Mutating a minibinder against a Hyphomicrobiales N-acetyltransferase

The target is an N-acetyltransferase from Hyphomicrobiales.

Target sequence: MNITHEEQPAGGRYIVDIDGHVAEMTYTRKSPELISIDHTGVPDALRGKGIAQALAEFAVKQARSGGWKIIPRCSFFQAQVERHPDWQDIVSR

Starting binder: QNYRSPEFIAAMEIVRRIIREGRFGDAELAELQGVVDRLARLAPEDARLFRQFLRSFRESGDIRRDLEEFLQFLEYLHGQ

Predicted complex (target, then binder):
Amino acid sequence: MNITHEEQPAGGRYIVDIDGHVAEMTYTRKSPELISIDHTGVPDALRGKGIAQALAEFAVKQARSGGWKIIPRCSFFQAQVERHPDWQDIVSR
Amino acid sequence: QNYRSPEFIAAMEIVRRIIREGRFGDAELAELQGVVDRLARLAPEDARLFRQFLRSFRESGDIRRDLEEFLQFLEYLHGQ
């Protein structure tokens, strides 16, 4: 599964694009050490493929390699954090 | 764990229908309460998370977005 990264001033998104159908996880950058994950969106055409999970795992991997923490603002990511005790090292309030 | 049971799938279909129909009034919130109550019985270990989603629907500035994220979480559980 190919995940790409659109980076914008003060934020960005992680993207899966399959045949023009775009799934995304959007974030705001609060500082070099801190982001918030604000929304996860998977269009109907891409449902049932584990894409939202893959985006969450990618966001955690990026936080570890980049050395920042994540505020879980979107409800999907909040639920993922609750089900992944091993992510607590990169989670911020 | 009943994430693949017909009852779990039926709950997901109710959420899908509400999103598709695009109406989010008191009747739909009551349906979602019923969905959350069913899911909490089917998967008691996740009941707190399901109720947290329900609270977010009632407080939401963008209930469609919150319902889509709920469906994404249910689909994640279903695929486990």

All structures and binding changes here come from a computational model, and none is measured.

1. L49K/E69Q makes predicted binding much weaker than for the starting design, which stays the incumbent. Binder L49, in helix 3, rests against target A79, E82 and R83. Binder E69, in helix 4, hydrogen bonds to target H39 and S75 and to the backbone of T40, S75 and F76. The model cannot place the variant reliably, so its contacts are unknown. Charging a hydrophobic contact and neutralizing a well-connected carboxylate are both plausible causes.

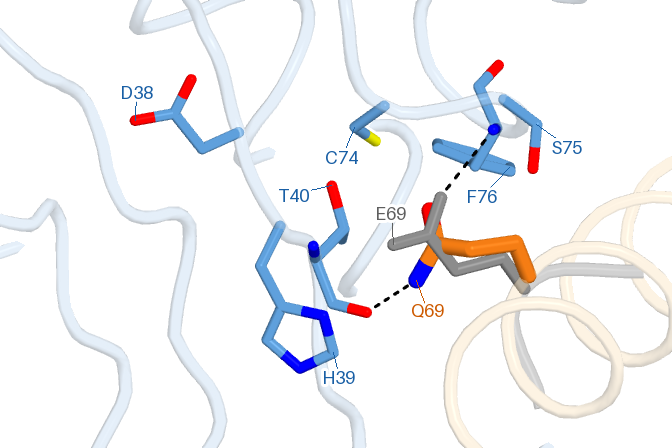
Binder mutation E69Q, with the old side chain in gray, the new one in orange, and target D38, H39, T40, C74, S75 and F76 in blue. The close-ups each come from a single predicted structure, whose polar contacts are dashed; the description keeps to bonds found in a majority of the models.

2. L49Y/F73V/Y76W has a strongly negative predicted effect. In the incumbent's helix 4, F73 lies against target F76, A79 and R83, and Y76 against target Q53, Q80 and R83. The variant has no dependable bound structure. Shrinking one side chain while enlarging its neighbors may spoil the fit along this target helix, but the mutations cannot be judged separately.

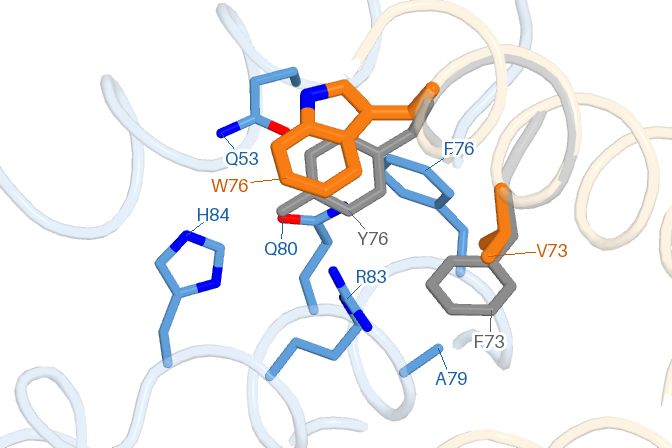
Y76W and F73V, overlaid on the incumbent's pose, near target Q53, F76, A79, Q80 and R83.

3. Y3R/E68F is predicted to diminish binding sharply. The binder's loop residue Y3 hydrogen bonds to target R83, and arginine replaces that bond with a probably repulsive pairing of positive charges. In helix 4, E68 only grazes target R47, and the phenylalanine finds no lasting partner. Binder Q52, L71 and Q72 also lose their contacts with target Q78, R47 and A52, respectively.

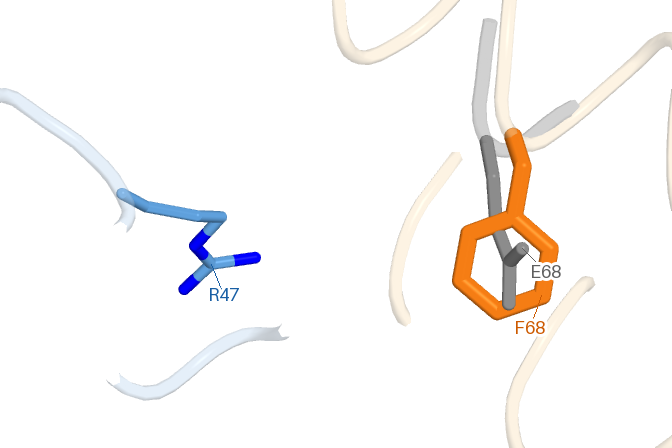
E68F beside target R47.

4. G79E leaves predicted binding about the same. The glycine in binder helix 4 has no regular partner, whereas the glutamate reaches target G48. Meanwhile binder Y76 loses contact with target R83, so gain and loss may cancel. The mutation is not kept.

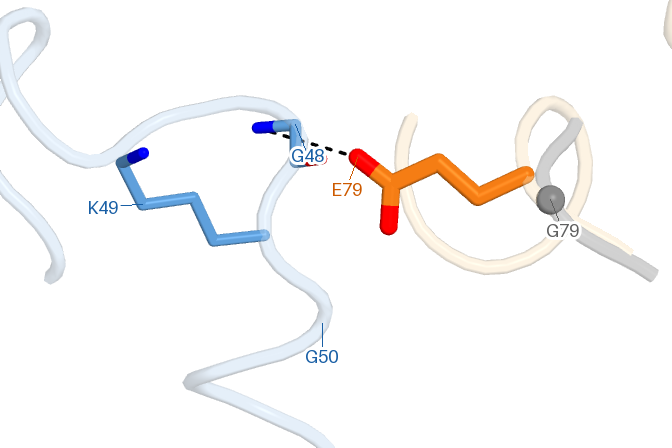
G79E with target G48, K49 and G50.

5. With Q1R, the predicted effect is roughly neutral. Neither side chain engages the target consistently from the binder's N-terminal loop. Binder Q52 loses its hydrogen bond to target Q78, and binder Q72 its contact with target A52, which suggests that neither interaction is critical. The starting design remains the incumbent.

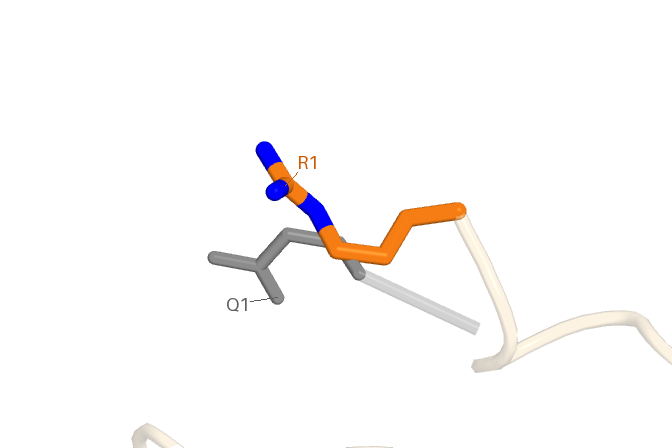
Q1R, with no target residue near enough to draw.

6. R65M is far less likely to bind, by the model. Binder R65, in helix 4, leans on target H39 and hydrogen bonds to it. Methionine is also long and flexible but lacks the polar head, and the model finds no convincing placement for this variant. Since the mutation comes alone, a reasonable inference is that the polar interaction with the histidine matters.

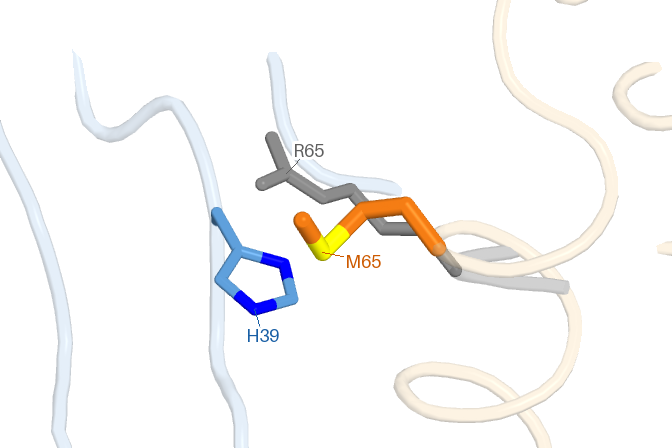
R65M, overlaid on the incumbent's pose, next to target H39.

7. For R65S/E69H/L71Y, predicted binding is much weaker. These helix 4 mutations replace the binder's hydrogen-bond partners for target H39, along with a leucine that touches target R47. The bound arrangement is too uncertain to read new contacts from. Serine may be too short to reach, and histidine is a poor mimic of a carboxylate, but any of the three could contribute.

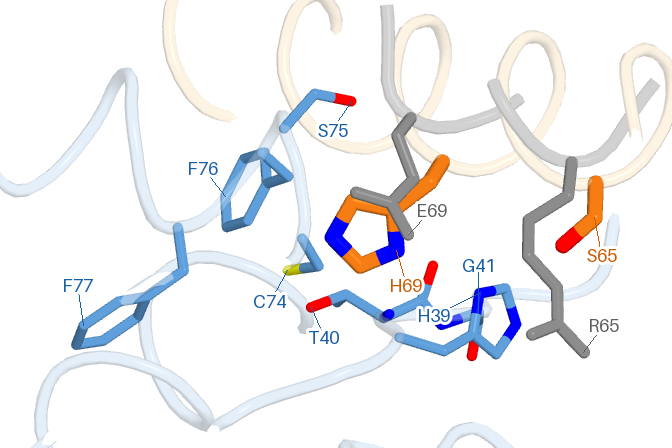
E69H and R65S, overlaid on the incumbent's pose, among target H39, T40, C74, S75 and F76.

8. R48F/Q52L is predicted to diminish binding greatly. In binder helix 3, R48 forms a salt bridge with target E82 and Q52 hydrogen bonds to target Q78. Hydrophobic replacements can do neither, and no trustworthy complex emerges. The Q78 bond disappears without evident cost in variant 5, making the salt bridge the likelier suspect, although R48F is not tested alone.

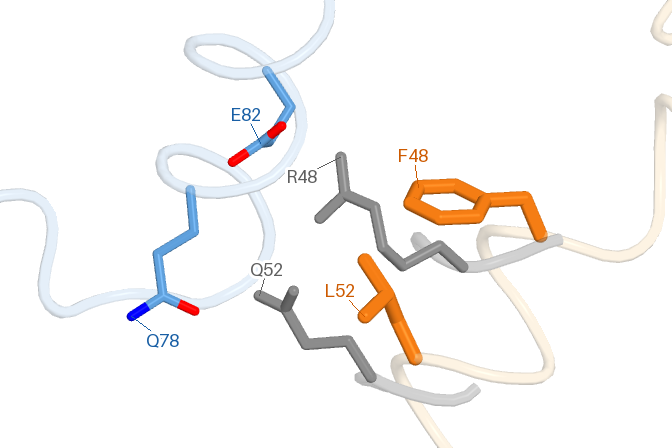
R48F and Q52L, overlaid on the incumbent's pose, with target Q78 and E82.

9. I63R/R65N/Q72L is predicted to boost binding and becomes the incumbent. All three lie in binder helix 4. Q72 hydrogen bonds to the backbone of target T40 and V42. Leucine gives up those bonds and the contact with target A52, but nestles against target T40, V42, R47 and F76, a partly nonpolar patch that plausibly suits it. Binder N65 retains the hydrogen bond to target H39, so a positive charge seems unnecessary at that position, and residue 63 has no stable target contact before or after. Binder Q52 lets go of target Q78, and binder F53 of target S75 and A79. The gain cannot be assigned to one mutation.

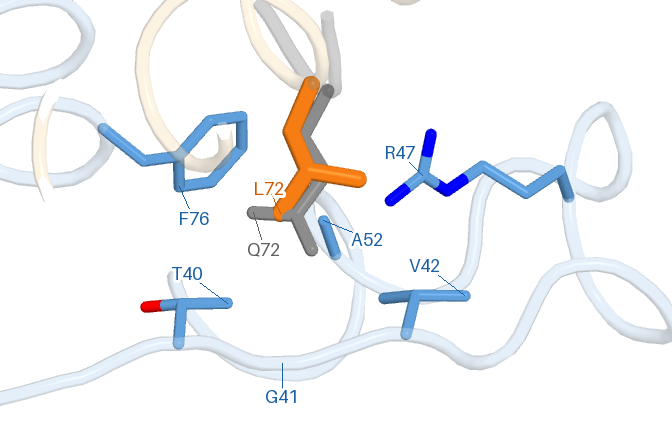
Q72L among target T40, G41, V42, R47, A52 and F76.

10. The predicted effect of L72I/F73I is strongly negative against the new incumbent. Binder I72 touches target G41 in place of R47. Binder I73 keeps target F76 and A79 and adds S75, but no longer reaches Q80 and R83 as the phenylalanine does. Binder D46 and L49 also lose packing around target R83, and the contacts gained elsewhere apparently do not compensate. Beta-branched isoleucines may fit this surface less well, and they are less favorable in a helix than leucine.

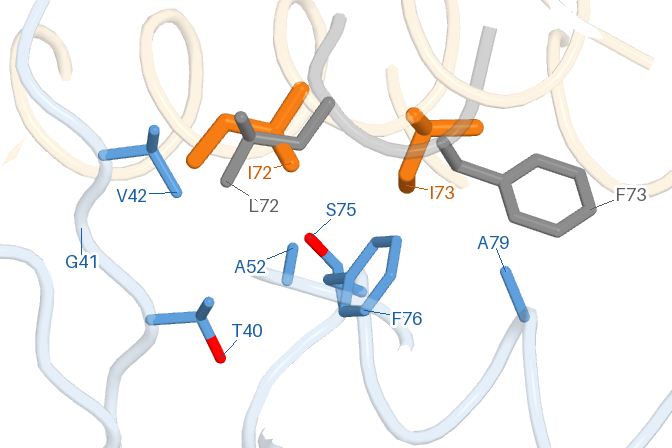
L72I and F73I with target T40, G41, V42, S75, F76 and A79.

11. S56K makes predicted binding stronger and is carried forward. The serine in binder helix 3 makes no sustained contact with the target. Lysine hydrogen bonds to the backbone of target R73 and to S75 and Q78, and also lies along Q78. This single mutation owns the gain, probably because its length brings a charged donor to acceptors that serine cannot reach.

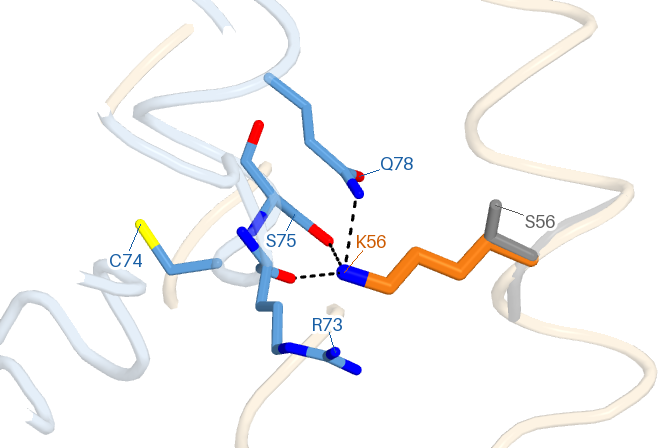
S56K with target R73, C74, S75 and Q78.

12. K56H/Y76Q is much less likely to bind than the incumbent, according to the model. Binder H56 merely brushes target S75, and the lysine's hydrogen bonds are gone. Binder Q76 hydrogen bonds to target Q53 and Q80, where tyrosine offers a broad ring for packing. The binder's own Q80 also gains a bond to target R83. The new bonds seem not to repay the loss of the lysine, the ring or both.

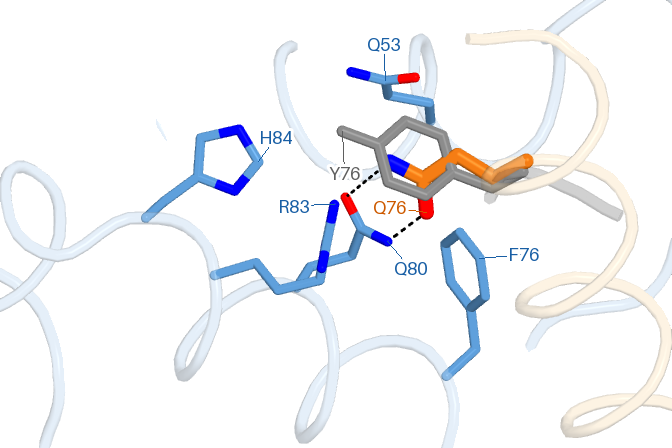
Y76Q near target Q53, F76, Q80, R83 and H84.

13. D46E produces essentially no change in predicted binding and is not adopted. Either acid in this binder loop forms a salt bridge with target R83. The aspartate's packing against that arginine is lost, as is some packing by binder K56, E69 and F73, so the charge appears to matter more than the exact length.

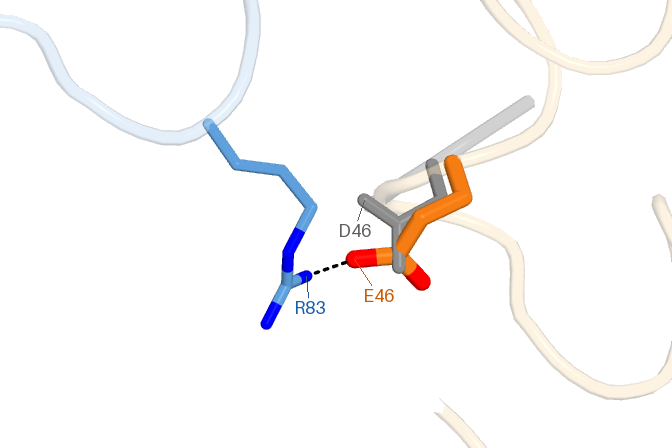
D46E beside target R83.

14. With N65E/E75Q, predicted binding is far weaker. In helix 4, binder E65 still hydrogen bonds to target H39, while Q75 stays against target R47 but forfeits the glutamate's salt bridge. Binder R16 now sits close to that same arginine, and binder K56 loses its hold on target Q78. Poorer charge balance around R47 is one plausible cause, and an extra acid near binder E69 is another.

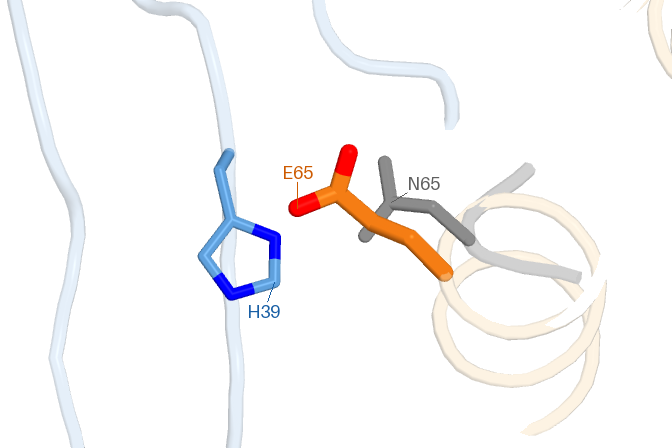
N65E next to target H39.

15. E69N has a negative predicted effect. The shorter, neutral side chain hydrogen bonds to the backbone of target T40 and F76, but loses the bonds to target H39 and the S75 backbone, along with packing against C74 and S75. Glutamate's reach and charge probably help it span this site. That also fits variants 1 and 7, where it is replaced alongside other residues.

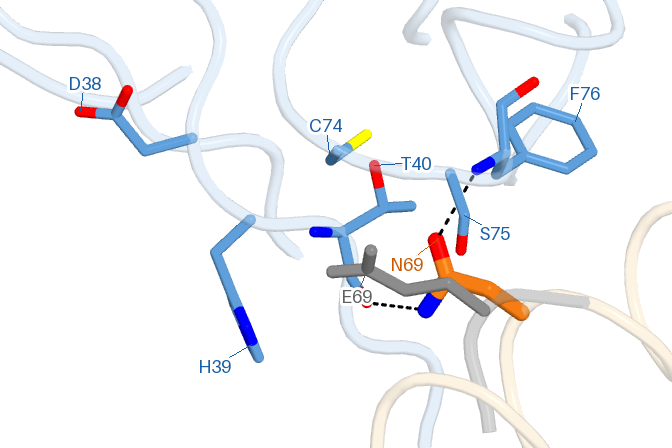
E69N among target D38, H39, T40, C74, S75 and F76.

16. I19V/Q33E is more likely to bind, by the model, and becomes the incumbent. Binder position 19 is in helix 1 and position 33 in helix 2, and neither holds a target contact before or after. The contacts do not explain this result.

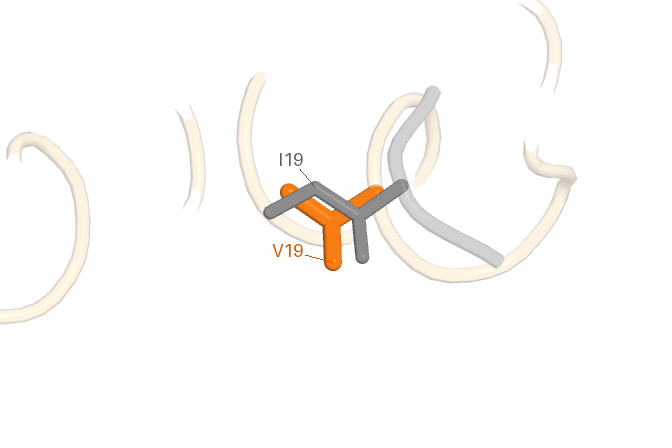
I19V, with no target residue close enough to show.

The best design overall is variant 16, which carries I19V/Q33E/S56K/I63R/R65N/Q72L. Its predicted binding is much stronger than the starting design's, and the model is confident in its interface.

Final binder: QNYRSPEFIAAMEIVRRIVREGRFGDAELAELEGVVDRLARLAPEDARLFRQFLRKFRESGDRRNDLEEFLLFLEYLHGQ

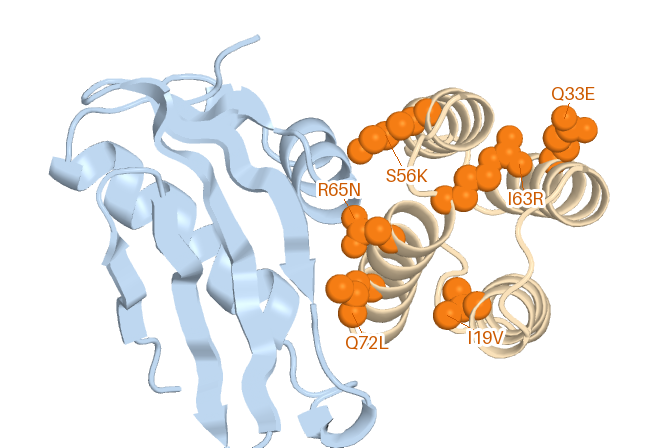
The whole final complex, with the target in pale blue, the binder in pale orange and the side chains that differ from the start as orange spheres.

Against this target, the predictions favor an interface built mainly on binder helix 4. They prefer glutamate at 69 to link target H39 with the backbone at T40 and S75, and a hydrogen-bonding residue such as asparagine at 65, also for H39. The favored packing set is leucine at 72 for target T40, V42 and F76, phenylalanine at 73 for target F76, A79, Q80 and R83, and tyrosine at 76 for target Q53 and Q80, with an acid at 75 facing target R47. The evidence for those four comes from combined mutations.

Elsewhere on the binder, the clearest predicted gain is lysine at 56, reaching target R73, S75 and Q78. Either acid serves at 46 opposite target R83, and the best design retains L49 and R48 in helix 3. The predictions argue against neutralizing 69 or putting methionine at 65 and, less directly, against shrinking the aromatics, making 48 and 52 hydrophobic, or bringing positive charge near target R47 and R83.